The target was the small ribosomal subunit protein uS9 from Archaea, a component of the ribosome's small subunit. The binder covered two neighbouring parts of its surface. The first was a helix offering E40, R43, L44, K45, S47, E48, L51 and L52, with E35 and P54 in loops nearby. The second was a helical stretch of D97, A98, L100, A101 and Y102, flanked by the loop residue D103 and by R79 from another helix. The surface was therefore mixed: leucines, alanines and a tyrosine formed greasy patches, with acidic and basic residues set among them.

Target sequence: MSKIINTSGKKKTAVARATVKEGKGRIRINSVPLEIYGTELSRLKISEPLLLLPGITDEIDISVEVQGGGYMGQADAIRTAIGRGILNWYNDPKIKDAYLAYDRTLLVNDSRQKEAKKPHGRGARKKFQKSYR

The binder was a 68-residue minibinder that met this surface with two helices. In the starting design, I6, L7, I10 and L14 of helix 1 lay against the target's A98, A101, Y102, L51 and L52. Helix 2 contributed M47, R48, Y51, V52, K55, I56, R59 and Y63.

Starting binder sequence: SEKEEILEFIKANLERMLREVKAALAEVESSEESDEAEEAALKMLIMRIEYVIDKIERRIQEYREENQ

Modelled complex:
């Protein structure tokens, strides 16, 4: 039985979902090989989590489905989905440390769009779904 | 810092890889039997490695400035 890891990443309205399986280092975005996907800058950014630890993808295949947003937001979402996927596949703190030292957005969605907390017009206690950064 | 040390280690590995890929490209380019697909793949790999090294250097500098 082959191991399968599913992860996601988001940037603005772009959402990416990565699937990691045992394989031979094939990386595909929306069924297109990474080597010909998108713009040159998109490919460079998506390659970041693949290069920090040489050979890390040699025995896995990664498929990403991405939609929404523009090409840069999509590249950022894909980067995070892949970084999370690789970390979860190996579950190795050295990989986590490398990614965090390089750029924490490889593991955490960029949260620069913080929810503004409105001054409360009521004193009633209510539980809200909140995003904190 | 620990993060600077991690990044210096990664950078050293990437610089070694870069030298190996550049040597491989030189061999392909000097071959009488040109292989355009292999040449293009090696050039793309070089570009990707250089991009990551450049970003690592900027991150190292940022950490140094934050620690002063």
């Amino acid at each position: 039985m082959s191991k399968i890891i599913n992860t996601s990443g988001k940037k603005k309205t772009a959402v990416a979902r990565a699937t990691v399986k045992e394989g031979k280092g094939r990386i595909r975005i929306n069924s297109v090989p990474l080597e010909i996907y998108g713009t040159e800058l998109s490919r460079l950014k998506i390659s970041e989590p693949l290069l920090l630890l040489p050979g890390i993808t040699d025995e896995i295949d990664i498929s990403v489905e991405v939609q929404g947003g523009g090409y840069m937001g999509q590249a950022d979402a894909i980067r995070t989905a892949i970084g999370r996927g690789i970390l979860n596949w190996y579950n190795d703190p050295k990989i986590k440390d490398a990614y965090l030292a390089y750029d924490r957005t490889l593991l955490v969605n960029d949260s620069r769009q913080k929810e503004a907390k409105k001054p409360h017009g009521r004193g009633a206690r209510k539980k809200f779904q909140k995003s904190y950064r | 810092s620990e993060k600077e040390e991690i990044l210096e280690f990664i950078k050293a590995n990437l610089e070694r890889m870069l030298r190996e890929v550049k040597a491989a490209l030189a061999e392909v380019e000097s071959s009488e039997e040109s292989d355009e697909a292999e040449e293009a793949a090696l050039k793309m790999l070089i570009m990707r490695i250089e991009y990551v090294i450049d970003k690592i250097e900027r991150r190292i500098q940022e950490y140094r400035e934050e620690n002063q």

Whether a design binds, and how its contacts look, was in every case predicted from modelled structures and not measured. Each trial applied its mutations to the best design so far, called the template, which was at first the starting design.

## Trial 1

The mutation was I56K, in helix 2. The variant was predicted to be strongly destabilizing for binding, and the template was kept. I56 had rested against the target's Y102. With lysine there, the model gave no dependable placement of the binder, so no new contact can be described. A likely reason is that a charged side chain was a poor substitute for a greasy one beside an aromatic ring.

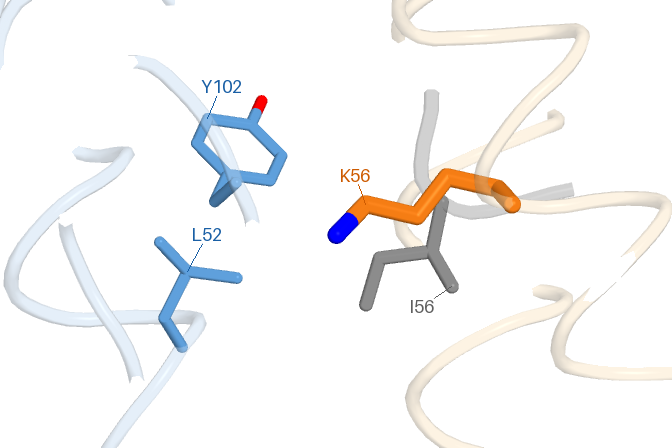
Close-up of I56K near the target's L52 and Y102, with the old side chain in gray, the new one in orange and the target's residues in blue. Here and below, any dashes link polar atoms that lie close in one sampled model; the text follows the consensus of the predictions, so the two can differ.

## Trial 2

Four mutations were made together: I10H in helix 1, and M44H, M47Y and V52R in helix 2. Against the template, the variant was predicted to lose heavily on affinity, and it was not carried forward. I10 had lain against L52 and A98, M47 against E40 and L44, and V52 against E48, L51 and Y102, while M44 only grazed E35. The variant's pose was too uncertain to show what replaced these contacts. Putting polar or charged groups at the greasy positions 10 and 52 may have contributed, but the four effects cannot be separated.

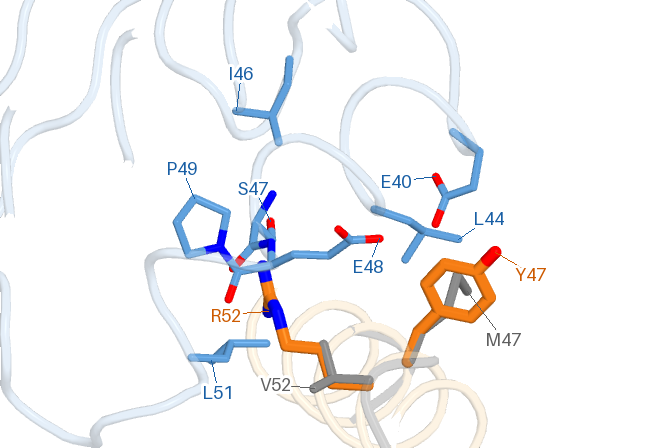
Close-up of V52R and M47Y, with the variant laid onto the earlier design's pose, near target residues including E40, L44, E48 and L51.

## Trial 3

The mutation was M47R, in helix 2. Given this change, the variant was expected to surpass the template in binding the target, by a clear margin, and it became the new template. M47 had touched E40 and L44 through nonpolar contact. R47 instead formed a salt bridge with E40. The probable reason is charge: arginine is positive and E40 is negative, so the new side chain suited this acidic spot better than methionine did.

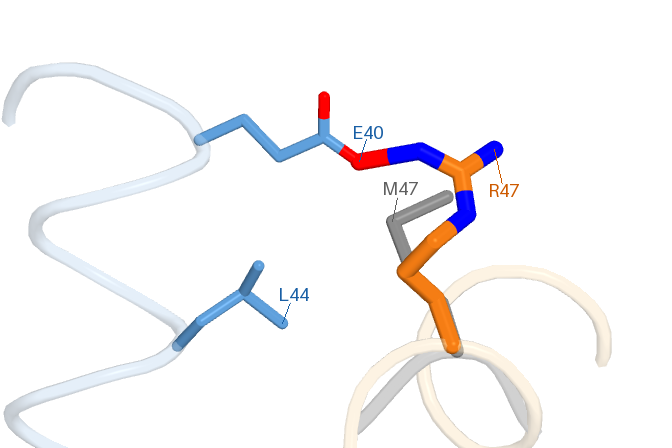
Close-up of M47R beside the target's E40 and L44.

## Trial 4

The mutation was Y51L, in helix 2. Relative to the template, which now carried R47, it was predicted to be highly detrimental to binding, and the template was unchanged. Y51 had leaned on L44, K45 and E48 and hydrogen-bonded to E48. L51 of the binder kept only the contact with the target's L44. Elsewhere, the salt bridge from R47 to E40 and the hydrogen bond from R48 to S47 disappeared, and M44 moved from E35 to E40. Leucine is greasy but cannot hydrogen-bond through its side chain, which probably explains part of the loss.

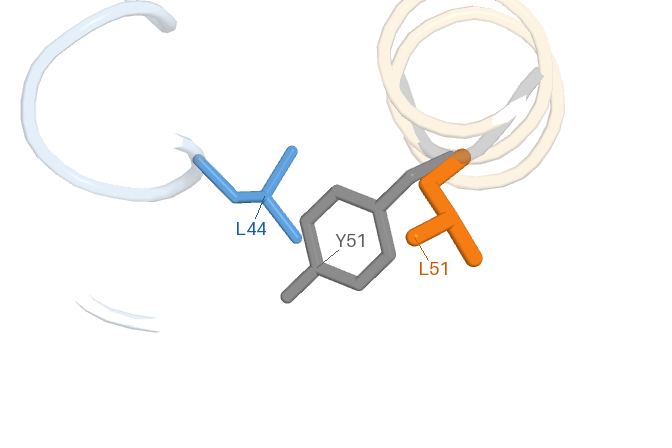
Close-up of Y51L, with the old binder laid onto the new pose, beside the target's L44.

## Trial 5

The mutation was E39I, in helix 2. One would expect this variant to bind the target about as tightly as the template, so the template stayed as it was. Neither E39 nor I39 had a steady contact with the target. The swap from a charged to a greasy side chain therefore changed nothing at the interface, in keeping with the flat prediction.

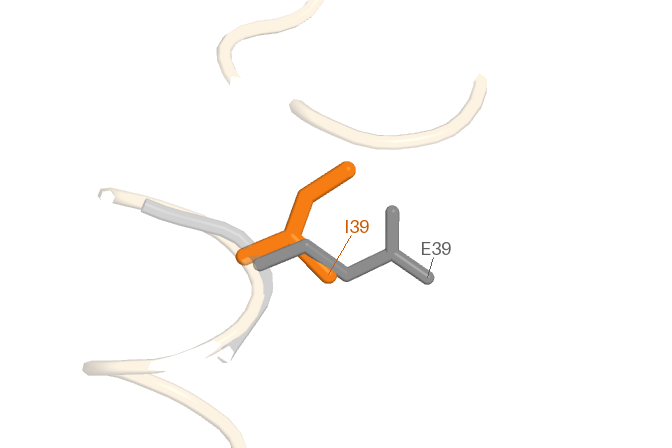
Close-up of E39I, where no target residue is close enough to be drawn.

## Trial 6

The variant combined L7V in helix 1 with R47E, Y51N and R59L in helix 2. Modelling placed it far below the template in expected binding, and none of the four was kept. In the template, L7 lay against A101 and Y102, R47 was paired with E40, Y51 touched L44, K45 and E48 and hydrogen-bonded to E48, and the side chain of R59 hydrogen-bonded to the backbone of Y102. No trustworthy arrangement emerged for the variant. R47E would have set a negative charge facing the negative E40, a plausible contributor, though the trial does not isolate it.

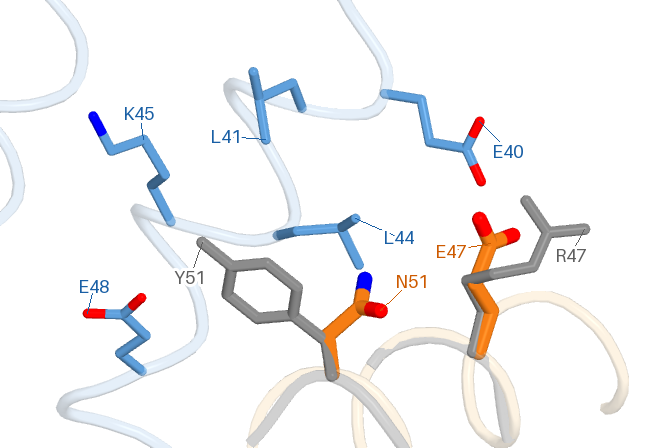
Close-up of Y51N and R47E, with the variant laid onto the earlier design's pose, near the target's E40, L41, L44, K45 and E48.

## Trial 7

The mutation was L14I, in helix 1. It was predicted to be neutral for binding, and the template was retained. L14 had rested on L51, whereas I14 reached L52 and P54. Around it, M17 gained P54 and I56 gained L52, while I6 lost D97, M44 lost E35 and V52 lost Y102. Leucine and isoleucine are similar in size and equally greasy, so one nonpolar contact was probably exchanged for another at little cost.

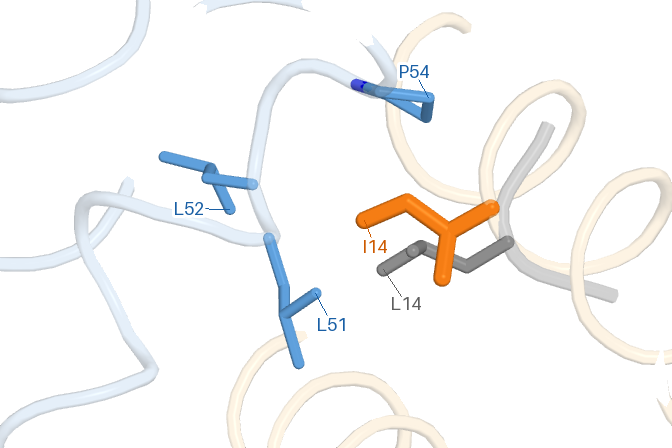
Close-up of L14I near the target's L51, L52 and P54.

## Trial 8

The set was I6M, I10R and N13Q in helix 1, with R47Q in helix 2. Against the template, this variant was predicted to lose on affinity by a large margin, and the template stood. I6 had sat against D97 and A101, I10 against L52 and A98, and R47 had held its salt bridge to E40; N13 made only slight contact with P54. The model did not settle on a reliable pose for the replacements. Glutamine at 47 carries no charge to pair with E40, and arginine at 10 brings charge to a greasy patch. Either could have mattered, and the trial cannot say which did.

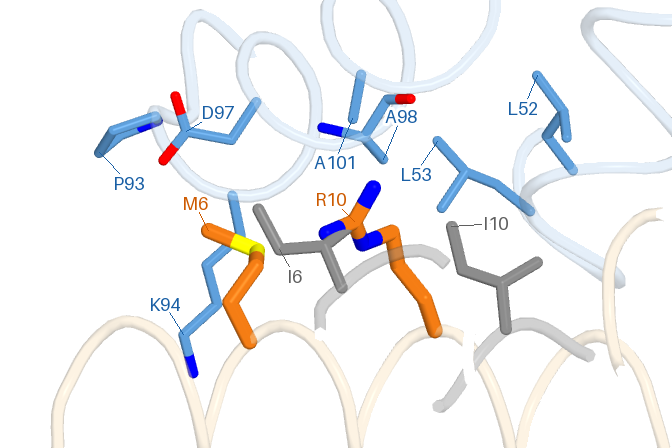
Close-up of I10R and I6M near target residues including L52, D97, A98 and A101.

## Trial 9

Four mutations in helix 1 were tested together: E2D, I6L, L7V and L14F. The variant was expected to fall far short of the template in binding the target, so the template was not replaced. E2 had stood near D97, a pairing of like charges that E2D would preserve. I6 had touched D97 and A101, L7 had touched A101 and Y102, and L14 had touched L51. The new side chains had no dependable placement. All three greasy positions stayed greasy, so polarity does not explain the drop; altered size or shape is possible, but the contacts do not settle it.

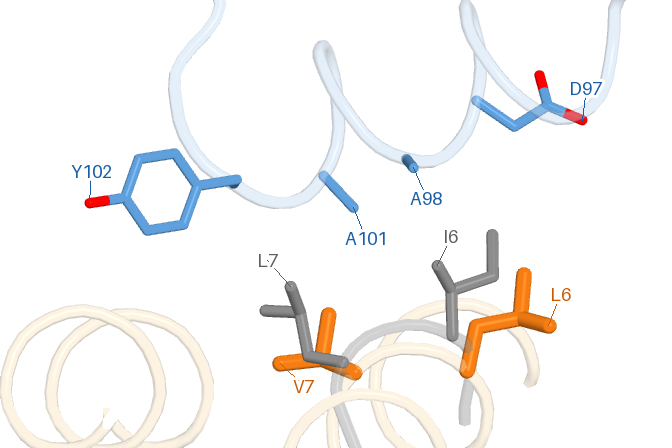
Close-up of I6L and L7V, with the variant laid onto the earlier design's pose, near the target's D97, A98, A101 and Y102.

## Trial 10

The mutation was Y51Q, in helix 2. It was predicted to be highly detrimental to binding relative to the template, which was kept. Q51 still touched L44 but lost K45, E48 and the hydrogen bond to E48. M17 gained P54, while M44 lost E35 and R48 lost both its contact and its hydrogen bond with S47. Glutamine is polar but has no aromatic ring. Set beside Y51L, this suggests that the site drew on both the ring and the polar group of tyrosine.

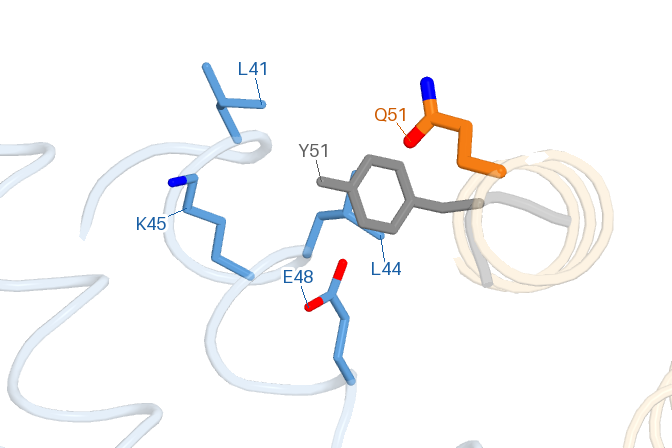
Close-up of Y51Q near the target's L41, L44, K45 and E48.

## Trial 11

The mutations were I6T and L7I in helix 1, and I49L and R59K in helix 2. One would expect this variant to bind the target clearly more weakly than the template, and it was set aside. T6 kept A101 but lost D97, I7 kept both A101 and Y102, and position 49 went on grazing L51. K59 brushed A101 and Y102 without the hydrogen bond that R59 had made to the backbone of Y102. L14 also lost L51, K55 lost its packing against D103, and M17 gained P54. The missing hydrogen bond at 59 may have weakened the interface, though the other changes cannot be excluded.

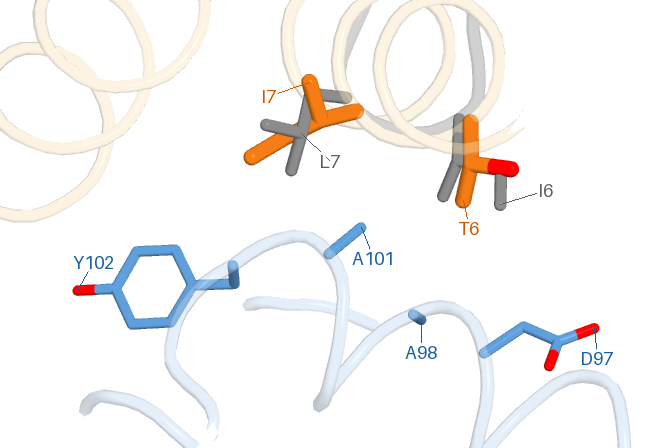
Close-up of I6T and L7I near the target's D97, A98, A101 and Y102.

## Trial 12

The mutation was K55R, in helix 2. Modelling placed it level with the template, and K55 was retained. Both side chains formed salt bridges with E48 and D103, lay against Y102 and sat near the like-charged R79. Only the additional packing on D103 was lost. Lysine and arginine are both positive, which probably explains why either served between two acidic residues.

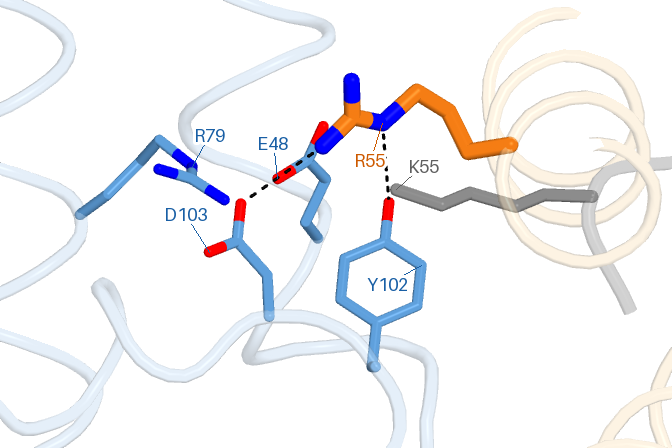
Close-up of K55R near the target's E48, R79, Y102 and D103.

## Trial 13

K3M and I6L in helix 1 were combined with R59K and Y63W in helix 2. The variant was predicted to be strongly destabilizing for binding, and the template remained in place. M3 still rested on A101, and L6 kept D97 while exchanging A101 for A98. K59 and W63 made only light contact with the target. The hydrogen bonds that R59 and Y63 had made to the backbones of Y102 and A101 were gone, and M44 lost E35. Losing two hydrogen bonds at one end of helix 2 is the likeliest reason, although the set was not taken apart.

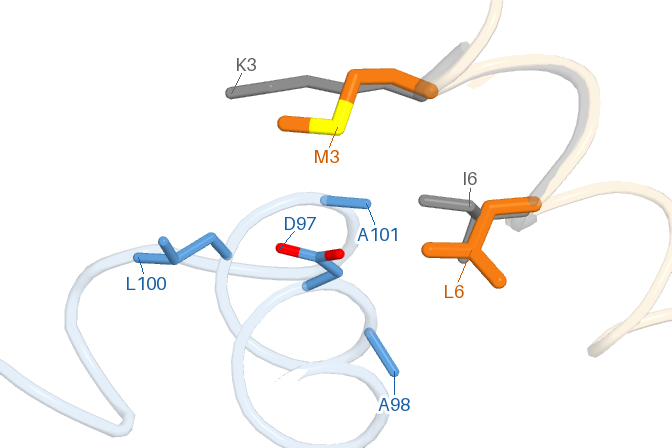
Close-up of I6L and K3M near the target's D97, A98, L100 and A101.

## Trial 14

The mutation was E2N, near the start of helix 1. Against the template, it was predicted to tie on affinity, and E2 stayed. E2 had stood close to D97, negative beside negative. N2 removed that charge but made no steady contact of its own. The repulsion was probably too weak for its removal to matter.

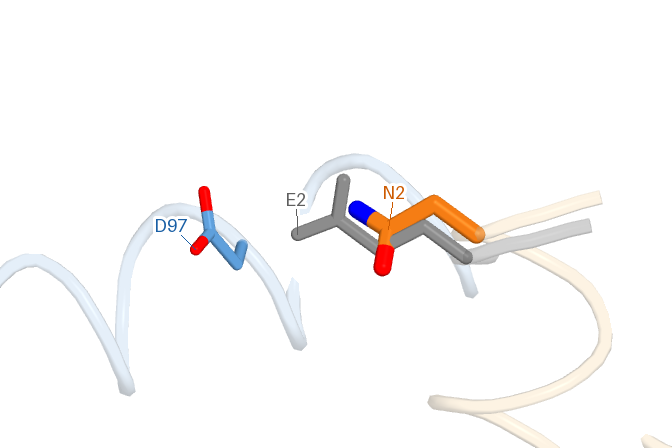
Close-up of E2N near the target's D97.

## Trial 15

The mutations M44F, R47Y, R48H and I49V all fell in helix 2. Together they were expected to leave the variant far short of the template in binding the target, and the template was unchanged. F44 moved from E35 to R43. Y47 still touched E40 but without a salt bridge. H48 lay against R43 and L44 but lost S47 and its hydrogen bond, while V49 grazed L51 as I49 had. Y63 gained A101, I6 lost A101, L14 lost L51 and Y51 lost K45. The loss of the charge pairing at E40 may have contributed, within a set that cannot be divided.

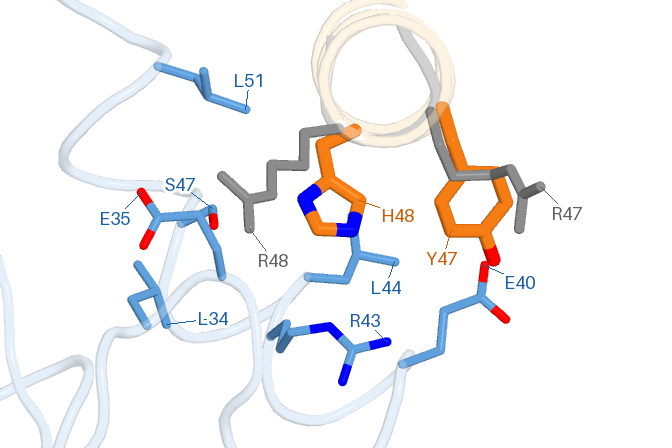
Close-up of R48H and R47Y near target residues including E35, E40, R43, L44 and S47.

## Trial 16

The set was I10V and L14M in helix 1, with I56L and R59A in helix 2. Relative to the template, it was predicted to be highly detrimental to binding, and it was not adopted. V10 kept L52 but lost A98, M14 touched both L51 and L52, and L56 kept Y102. A59 had no steady contact, so the hydrogen bond to the backbone of Y102 was lost. L7 and V52 also lost Y102, and Y51 lost K45. Alanine cannot replace arginine's polar contact, a probable but unisolated factor.

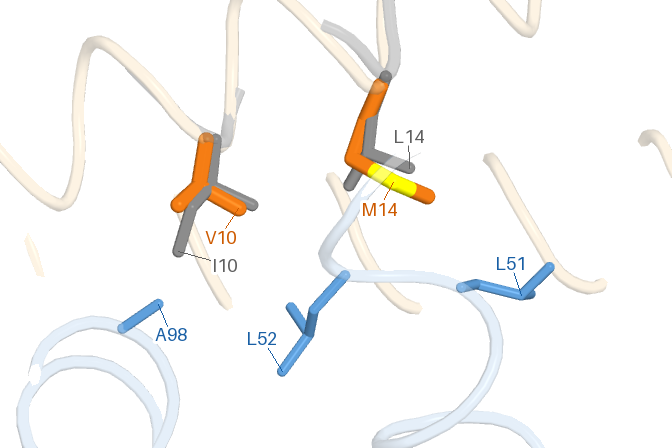
Close-up of I10V and L14M, with the old binder laid onto the new pose, near the target's L51, L52 and A98.

## Trial 17

The mutation was L7Y, in helix 1. One would expect this variant to bind the target much more weakly than the template, which was kept. L7 had lain against A101 and Y102. No confident position was found for Y7, so its contacts are unknown. Tyrosine is larger and more polar than leucine, and probably did not fit where leucine had been.

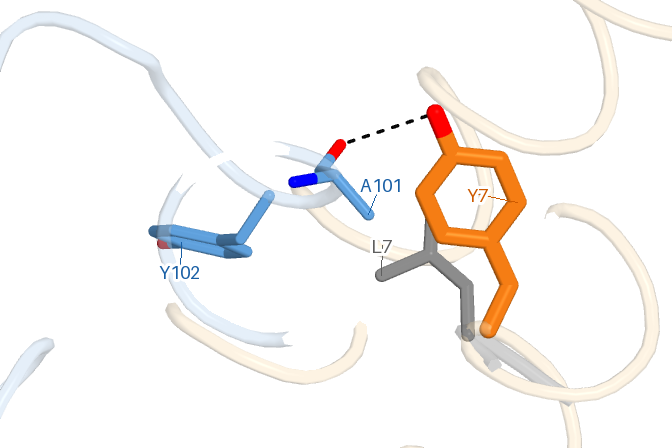
Close-up of L7Y near the target's A101 and Y102.

## Trial 18

E8L in helix 1 was combined with M44Q, R48Q and K55R in helix 2. Modelling placed this variant clearly above the template in expected binding, and all four mutations entered the new template. Position 8 had no steady contact before or after. Q44 gave up M44's packing on E35 for a side-chain hydrogen bond to the E35 backbone, together with a hydrogen bond to R43 and packing against it. Q48 kept L44 and the hydrogen bond to S47, lost its packing on S47, and no longer placed a positive charge near R43. R55 kept both salt bridges, as in trial 12. M17 gained P54 and Y51 lost K45. The new polar contacts at 44 and the relieved repulsion at 48 are plausible sources of the gain, but neither was tested alone.

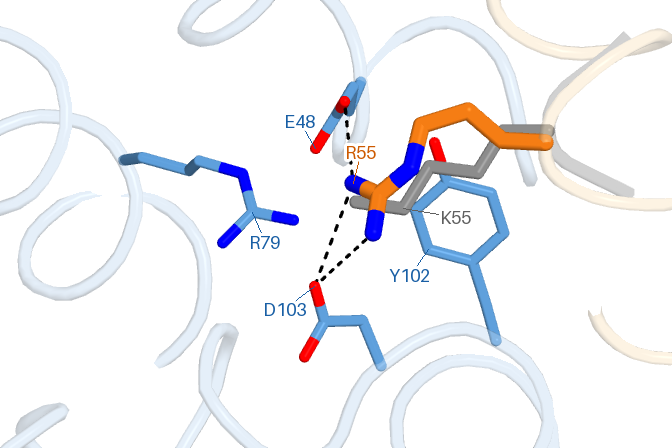
Close-up of K55R near the target's E48, R79, Y102 and D103.

## Final design

The variant from trial 18 was the best overall. It carried M47R, E8L, M44Q, R48Q and K55R, was predicted to bind far better than the starting design, and had a confidently modelled interface.

Final binder sequence: SEKEEILLFIKANLERMLREVKAALAEVESSEESDEAEEAALKQLIRQIEYVIDRIERRIQEYREENQ

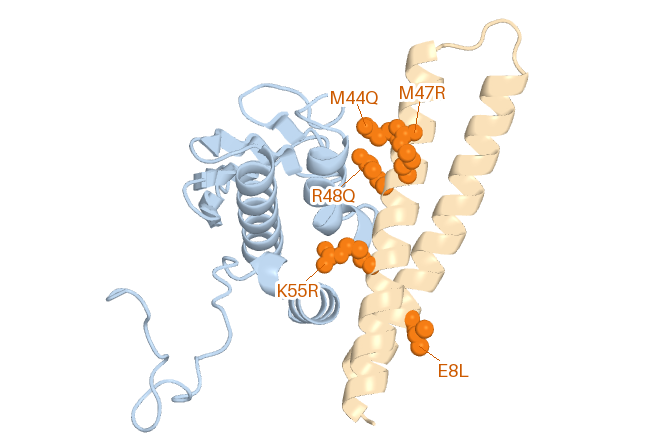
The whole final complex, with the target in pale blue, the binder in pale orange and the side chains that differ from the start shown as orange spheres.

## What this target wants from a binder

The predictions favored a greasy face on helix 1, with I6, L7, I10 and L14 set against A98, A101, Y102, L51 and L52. Position 14 accepted isoleucine as readily as leucine, whereas tyrosine at 7 was costly. Changes at 6 and 10 were tested only in sets, all of which lost, so the limits there remain loose. On helix 2, I56 belonged to the same greasy surface beside Y102, and lysine there was strongly disfavored.

Charge was favored where it met its opposite. Arginine at 47 suited E40 better than methionine, and every set that replaced it fared far worse. Position 55 needed a positive side chain between E48 and D103, and lysine and arginine served about equally. Y51 was best left as tyrosine, since neither leucine nor glutamine could stand in for it.

R59 and Y63 were worth keeping for their hydrogen bonds to the backbone of Y102 and A101: every set that altered either one lost, though neither was tested singly. Near R43, glutamines at 44 and 48 looked promising as part of a successful set. Mutations at 2 and 39, which had little to do with the target, changed almost nothing. The main things to avoid were charge in the greasy patches, negative charge facing E40, and the loss of tyrosine at 51.